Changing a minibinder against a Corynebacterium HEPN domain protein

The target is the SAV-6107-like HEPN domain-containing protein from Corynebacterium, possibly a single domain of it.

Target sequence: MSSVISATTGTVMGAASHHGQGTKRVGSFLSAAESLLASASAHLGEGKCDLALEDAYRAALRVAGAVNASSPVIARRKRLPTSAWDKLSLTGEVGKGWAVQFKRYSALRGRVASGIVEHPPRADVVALLDLAYAFYDDAVFGPDGAAVA

Starting minibinder sequence: NIYKEKLAIALKIYKELKEEYEEIKESSSSGGAKRRLEEIRKEAKEAREAIIKYIVLAMEAASQ

Structure prediction before any mutation:
Amino acid sequence: MSSVISATTGTVMGAASHHGQGTKRVGSFLSAAESLLASASAHLGEGKCDLALEDAYRAALRVAGAVNASSPVIARRKRLPTSAWDKLSLTGEVGKGWAVQFKRYSALRGRVASGIVEHPPRADVVALLDLAYAFYDDAVFGPDGAAVA
Amino acid sequence: NIYKEKLAIALKIYKELKEEYEEIKESSSSGGAKRRLEEIRKEAKEAREAIIKYIVLAMEAASQ
Repeated sequence: MSSVISATTGTVMGAASHHGQGTKRVGSFLSAAESLLASASAHLGEGKCDLALEDAYRAALRVAGAVNASSPVIARRKRLPTSAWDKLSLTGEVGKGWAVQFKRYSALRGRVASGIVEHPPRADVVALLDLAYAFYDDAVFGPDGAAVA
Repeated sequence: NIYKEKLAIALKIYKELKEEYEEIKESSSSGGAKRRLEEIRKEAKEAREAIIKYIVLAMEAASQ
């Protein structure tokens, strides 16, 4: 379309093409997260817990990327932390809540990726995947404040 | 086996619900659209819970 996604047709003022790129980034992050969640689910159903853990964690990082990409707080800052979870914490109390929960899995992911842990506990991987789906759900279908149920 | 098939179905349903949600959100703000969006949220939660359920069942079946 004209400048890629502007909020309206070409009669609206401002930096529409920059904001349109932000909207495309959000959609791209969420599409990647969906693919990773489906892959993690398939791996876990096959008992491939290490692969499922990595895909579930990456899915959560992609959802965080979507939230961060749509955040005016993030957009305004001149300096940002490098961690996606630290950025997510800056977006507000909801983002901070998600970030705290996912940070607990950073060490496990690192130990699995390095080979120190060969077989992550199944229960931990199921819990991470469930949490990642809940985070994706919130980002796609709207926060609890917008939801009725 | 059967739980892997059920998992694939639940994944497809979840994806279709997400796609319908986005389509309605972009195209309508009517009262009927609002009610359908609320229904989709409930159905998506159920589908997500089914995904986790069938994963656990598939893993249990594989260990037998």

All structures and binding outcomes here come from computational prediction, and none has been measured.

The starting design is the first template, and the first step mutates R to V at binder position 41. The modelled interface is about as good as before. R41, in the second helix, hydrogen bonds to the backbone of target F141 and lies against F141, G142 and A146. Valine keeps only the contact with F141, which suggests that the rest is dispensable. The template keeps R41.

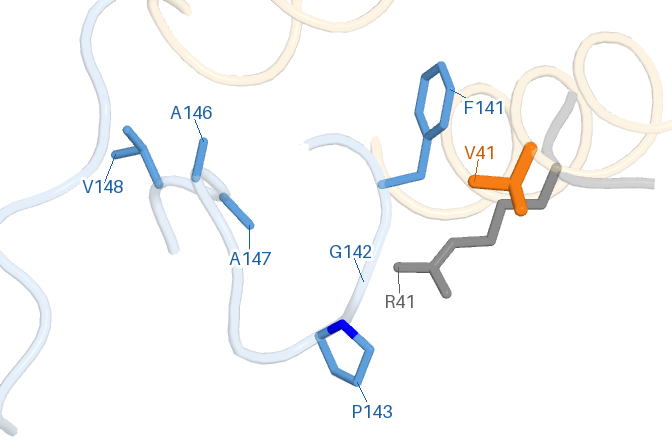
R to V at position 41 near target F141, G142 and A146, with the old side chain gray, the new one orange and target residues blue. In every panel, a dashed line is a polar contact in that particular model; the description keeps to bonds found in a majority of the models.

The next step combines L to K at position 11, Y to K at position 14 and R to H at position 48. The modelled interface deteriorates. In the first helix, K11 trades nonpolar contact with target A38 and S41 for hydrogen bonds, and K14 gives up the target's aromatic Y133, Y136 and F141 while forming a salt bridge with D137. In the second helix, H48 hydrogen bonds to target D130 but loses arginine's salt bridge with D137. Any of these could be responsible, and none is kept.

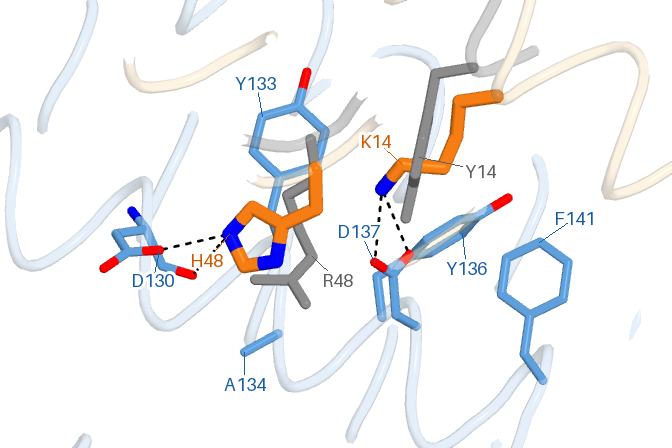
R to H at position 48 and Y to K at position 14, with target D130, Y133, Y136, D137 and F141.

Mutating R to F at position 48 on its own is expected to hurt badly. The binder can no longer be placed reliably on the target. R48 lies along target Y133 and A134 and pairs its charge with D137, so a plausible reading is that a rigid, uncharged ring cannot serve this acidic patch. The arginine stays.

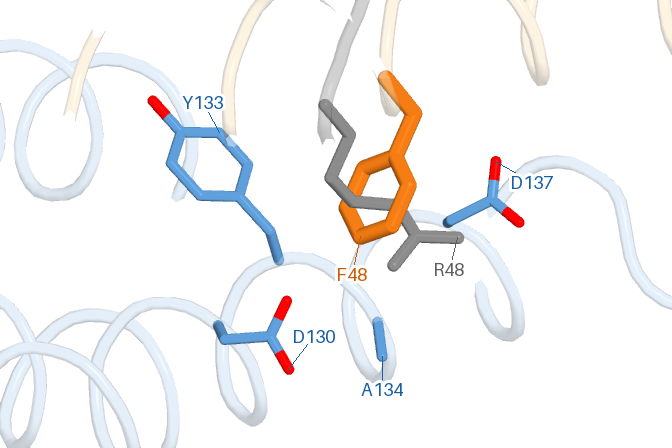
R to F at position 48, with target D130, Y133, A134 and D137.

Three mutations follow together: K to Y at position 15, R to K at position 48 and A to E at position 58. The modelled interface deteriorates sharply. Y15 reaches target E34 and Y136, and E58 meets G45, but the binder shifts and its L7 and L11 lose their hold around target S41. K48 remains positive yet makes no salt bridge with target D137. Charge alone may be insufficient there, although the other mutations cloud that inference. All three are dropped.

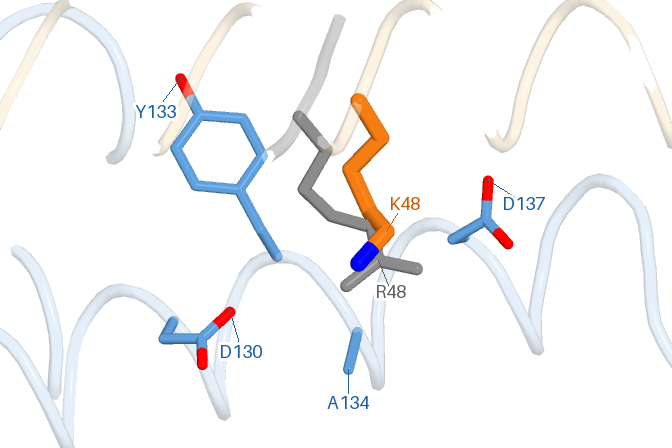
R to K at position 48, shown with target Y133, A134 and D137.

A change of E to V at position 22 is expected to help. E22, in the first helix, only grazes target V140, and valine has no lasting target contact, though binder K25 now rests on target V148. The contacts do not clearly explain the gain; removing a negative charge near an acidic target may contribute. V22 enters the template.

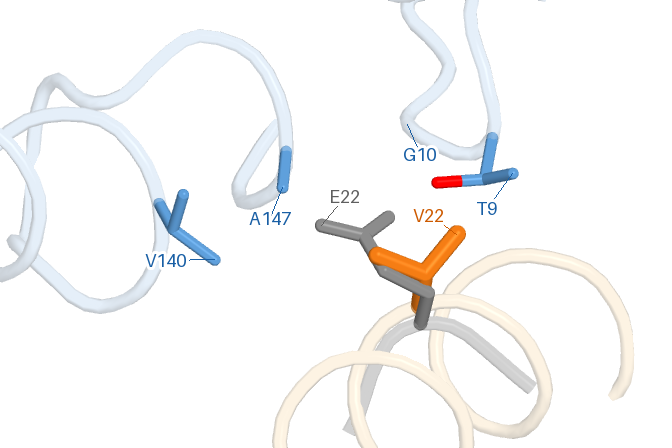
E to V at position 22, with target V140 and A147.

With E to R at position 26 and R to E at position 41, the modelled interface deteriorates. Position 26 makes no persistent contact in either form. E41 still touches target F141 but loses the hydrogen bond to its backbone. Valine lost that bond without penalty, so the new negative charge is a likelier cause, though R26 cannot be excluded. The template is unchanged.

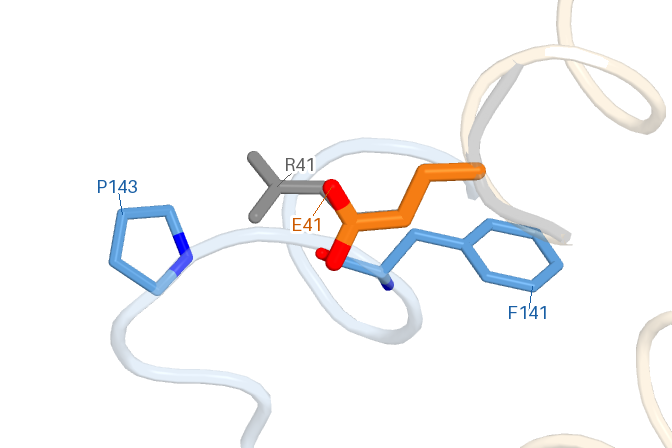
R to E at position 41, beside target F141 and P143.

Replacing I with N at position 52 is expected to make little difference. I52, in the second helix, sits against target L129 and D130, whereas the polar asparagine merely brushes D130. Salt bridges appear from binder K4 to target E46 and from binder R48 to target D130, perhaps offsetting the loss. The mutation is not kept.

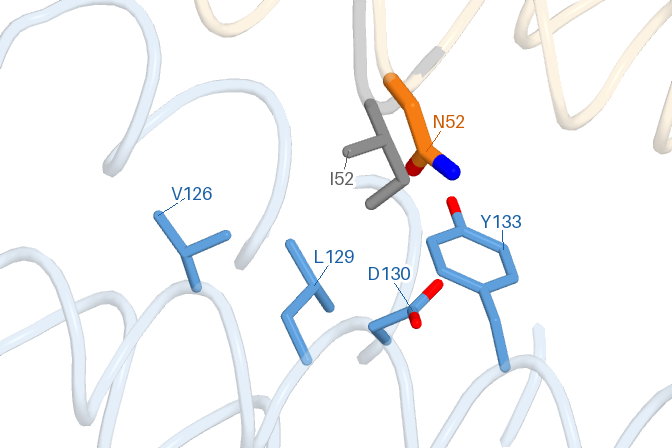
I to N at position 52, with target V126, L129, D130 and Y133.

The step from A to Y at position 58 leaves the modelled interface about level. Alanine, late in the second helix, touches target G45, and tyrosine extends to E46 as binder K4 loses its contact with that residue. The ring fits but may simply replace one contact with another. A58 remains.

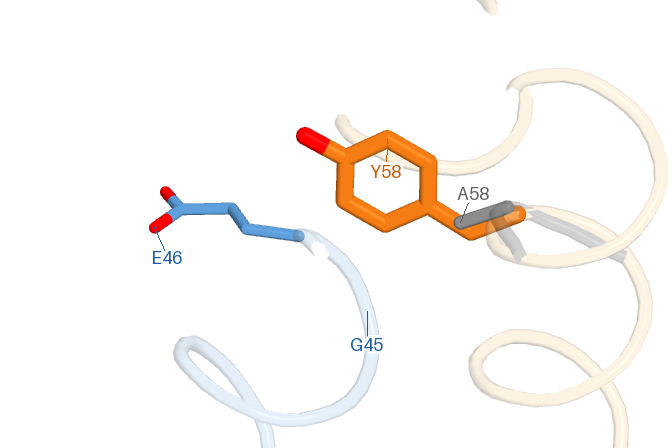
A to Y at position 58, next to target G45 and E46.

Next come Y to K at position 14 and E to S at position 26. The modelled interface improves. Y14 touches target Y133, Y136 and F141 and hydrogen bonds to D137; lysine keeps Y133 and forms a salt bridge with D137. S26, like the glutamate before it, has no regular target contact. Both mutations make the binder more positive, which may suit this acidic face, but neither can be credited separately. Both join the template, and the result suggests that K14 was not the main problem in the earlier triple mutation.

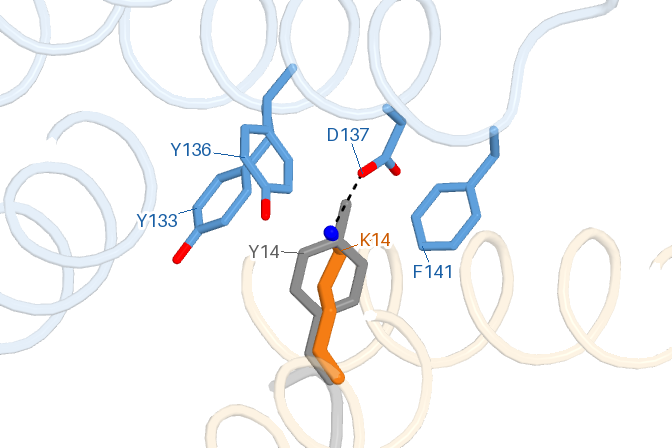
Y to K at position 14, with target Y133, Y136, D137 and F141.

Pairing L to V at position 11 with M to R at position 59 is expected neither to help nor to hurt. The shorter V11 keeps target A38 but loses S41. Near the end of the second helix, R59 leaves target L44, spreads over G45, E46 and G47, and hydrogen bonds to the G45 backbone. It also approaches the target's positive R122, so repulsion may cancel some benefit. Neither mutation is retained.

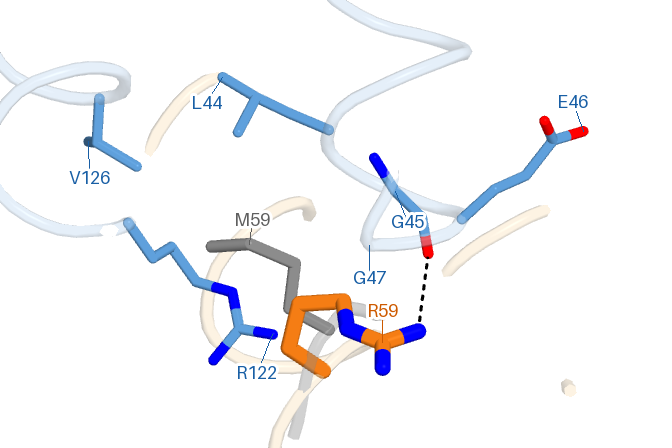
M to R at position 59, with target L44, G45, E46, G47 and R122.

After S to T at position 29, the modelled interface is essentially unchanged. This position is in the loop between the binder's helices, and neither side chain engages the target, so little effect is unsurprising. The template keeps serine.

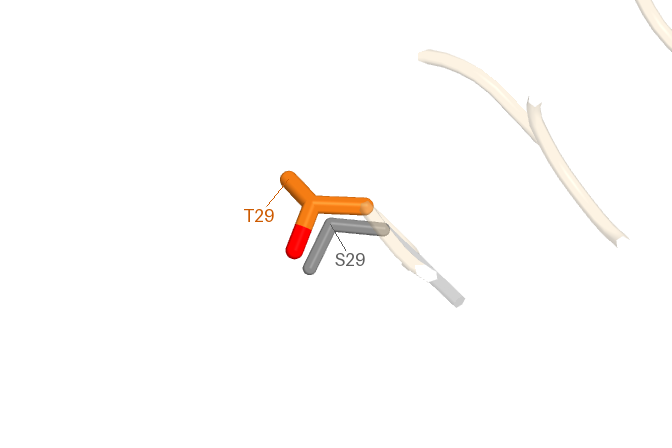
S to T at position 29, with no target residue near enough to be drawn.

The combination of A to L at position 44 and I to L at position 51 is expected to hurt. Both second-helix positions keep their target partners, F141 for 44 and Y133 for 51, but binder L11 loses target S41 and binder K15 loses E34. Extra bulk at 44 or altered branching at 51 may disturb how the helices sit. Both mutations are discarded.

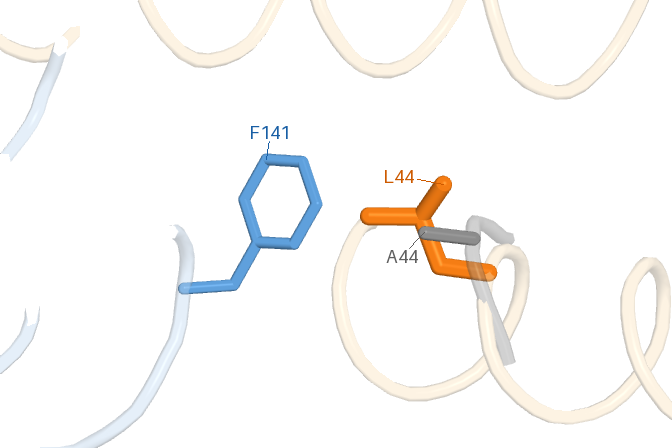
A to L at position 44, beside target F141.

When L to H at position 17 accompanies R to E at position 48, the modelled interface deteriorates severely. Position 17 is only in marginal contact with target F141 either way. E48 loses the salt bridge and places a negative charge near target D130 and D137. That repulsion is the likely cause, in keeping with the other losses involving R48. The template stands.

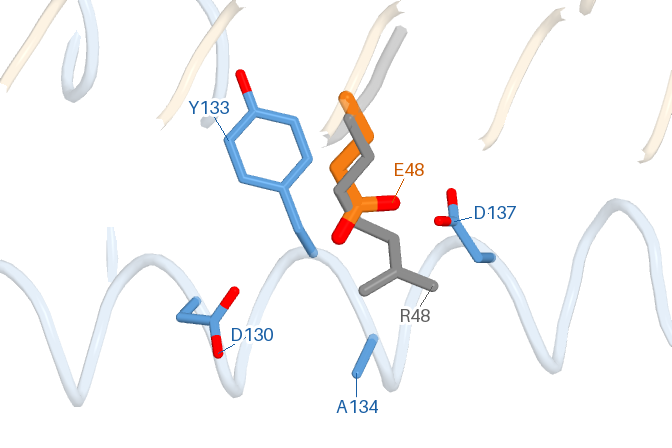
R to E at position 48, with target D130, Y133, A134 and D137.

Another step makes L to I at position 11, K to Y at position 14 and M to L at position 59. The expected effect is about neutral. I11 preserves the contacts with target A38 and S41, and L59 keeps L44 while adding R122. Y14 regains target Y136 and F141 at the cost of the D137 salt bridge, suggesting that aromatic contact and charge pairing are both workable here. None is carried forward.

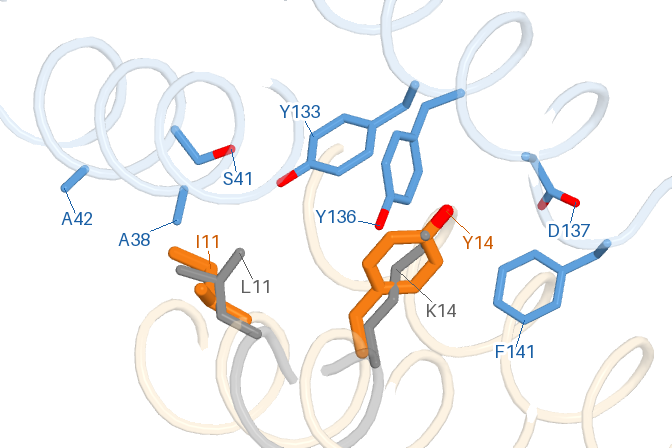
K to Y at position 14 and L to I at position 11, with target A38, S41, Y133, Y136, D137 and F141.

For K to V at position 18, the modelled interface holds steady. K18, in the first helix, forms a salt bridge with target E34, while valine instead nestles against Y136 and F141. This looks like an even exchange of a charge pair for hydrophobic contact. The template keeps K18.

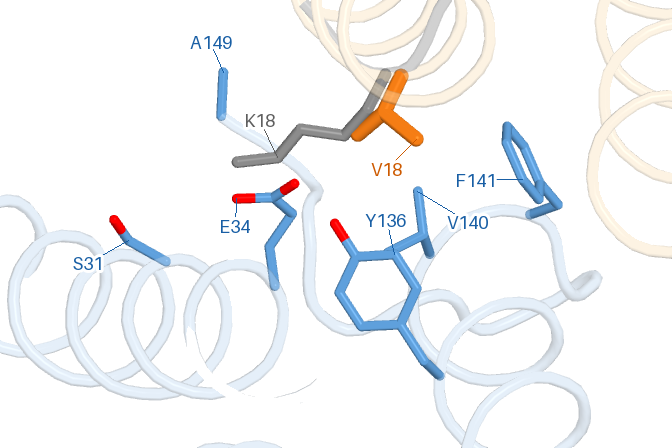
K to V at position 18, with target E34, Y136 and F141.

Introducing A to Q at position 44 with M to R at position 59 is expected to hurt greatly. No dependable binding arrangement emerges, so the new contacts cannot be read. Since R59 was tolerated alongside V11, suspicion falls on Q44, which puts a larger, polar side chain where alanine meets target F141. Neither is adopted.

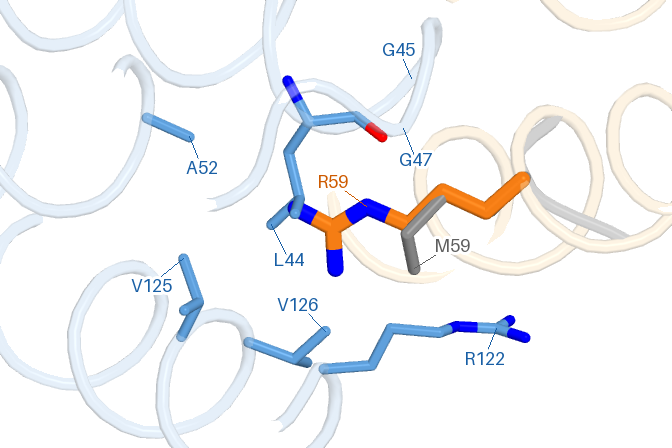
M to R at position 59, with the variant overlaid on the earlier design's pose, near target L44, G45 and R122.

The following step joins K to V at position 18, I to M at position 52 and M to A at position 59. The modelled interface improves. V18 again exchanges target E34 for Y136 and F141. The flexible M52 keeps target D130 and adds Y133. A59 gives up target L44 but touches G45 and R122, and its backbone hydrogen bonds to that of G45, perhaps because a small side chain lets the helix draw closer. V18 alone was neutral, so the gain probably involves 52, 59 or the combination. All three enter the template.

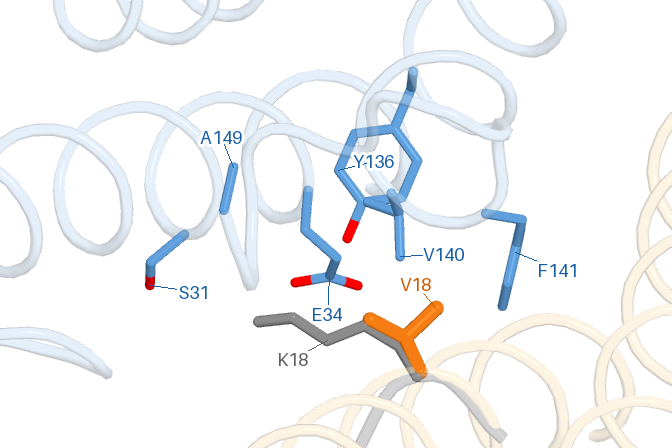
K to V at position 18, shown with target E34, Y136, V140 and F141.

This template is the best design overall, carrying K14, V18, V22, S26, M52 and A59. Its modelled interface is greatly improved over the start and is predicted with confidence.

Final sequence: NIYKEKLAIALKIKKELVEEYVEIKSSSSSGGAKRRLEEIRKEAKEAREAIMKYIVLAAEAASQ

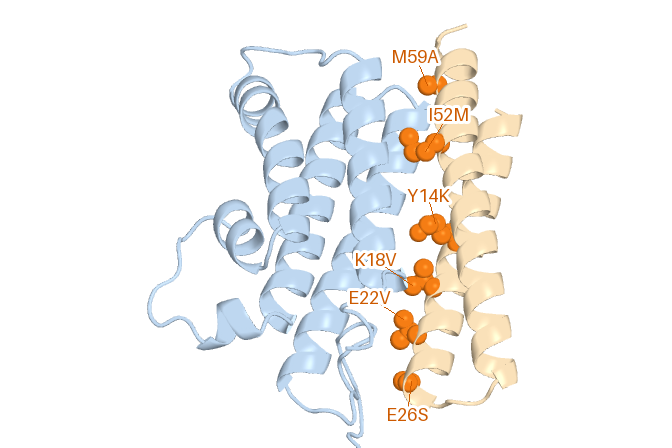
The whole final complex, with the target pale blue, the binder pale orange and side chains that differ from the start as orange spheres.

The predictions favor, above all, arginine at binder position 48, lying along target Y133 and A134 and paired with D137. Every variant that replaces it fares worse, although only phenylalanine is tried alone. Lysine at binder position 14 supplies another partner for D137, with tyrosine a workable alternative.

Around the target's aromatic Y133, Y136 and F141, the predictions favor hydrophobic side chains: the binder's V18, Y21, I51 and M52, with a small alanine at 44. Binder L7, L11 and I55 cover the neighboring patch of target A38, S41 and L44. Near target G45 and E46, the best design uses alanines at 58 and 59 and a salt bridge from K4, though larger residues are tolerated at both alanine positions.

The predictions argue against negative charge at binder position 48 and, less firmly, against glutamate at 41 or a larger side chain at 44. They also favor designs that shed the glutamates at 22 and 26, even though the replacements make no lasting contact with the target.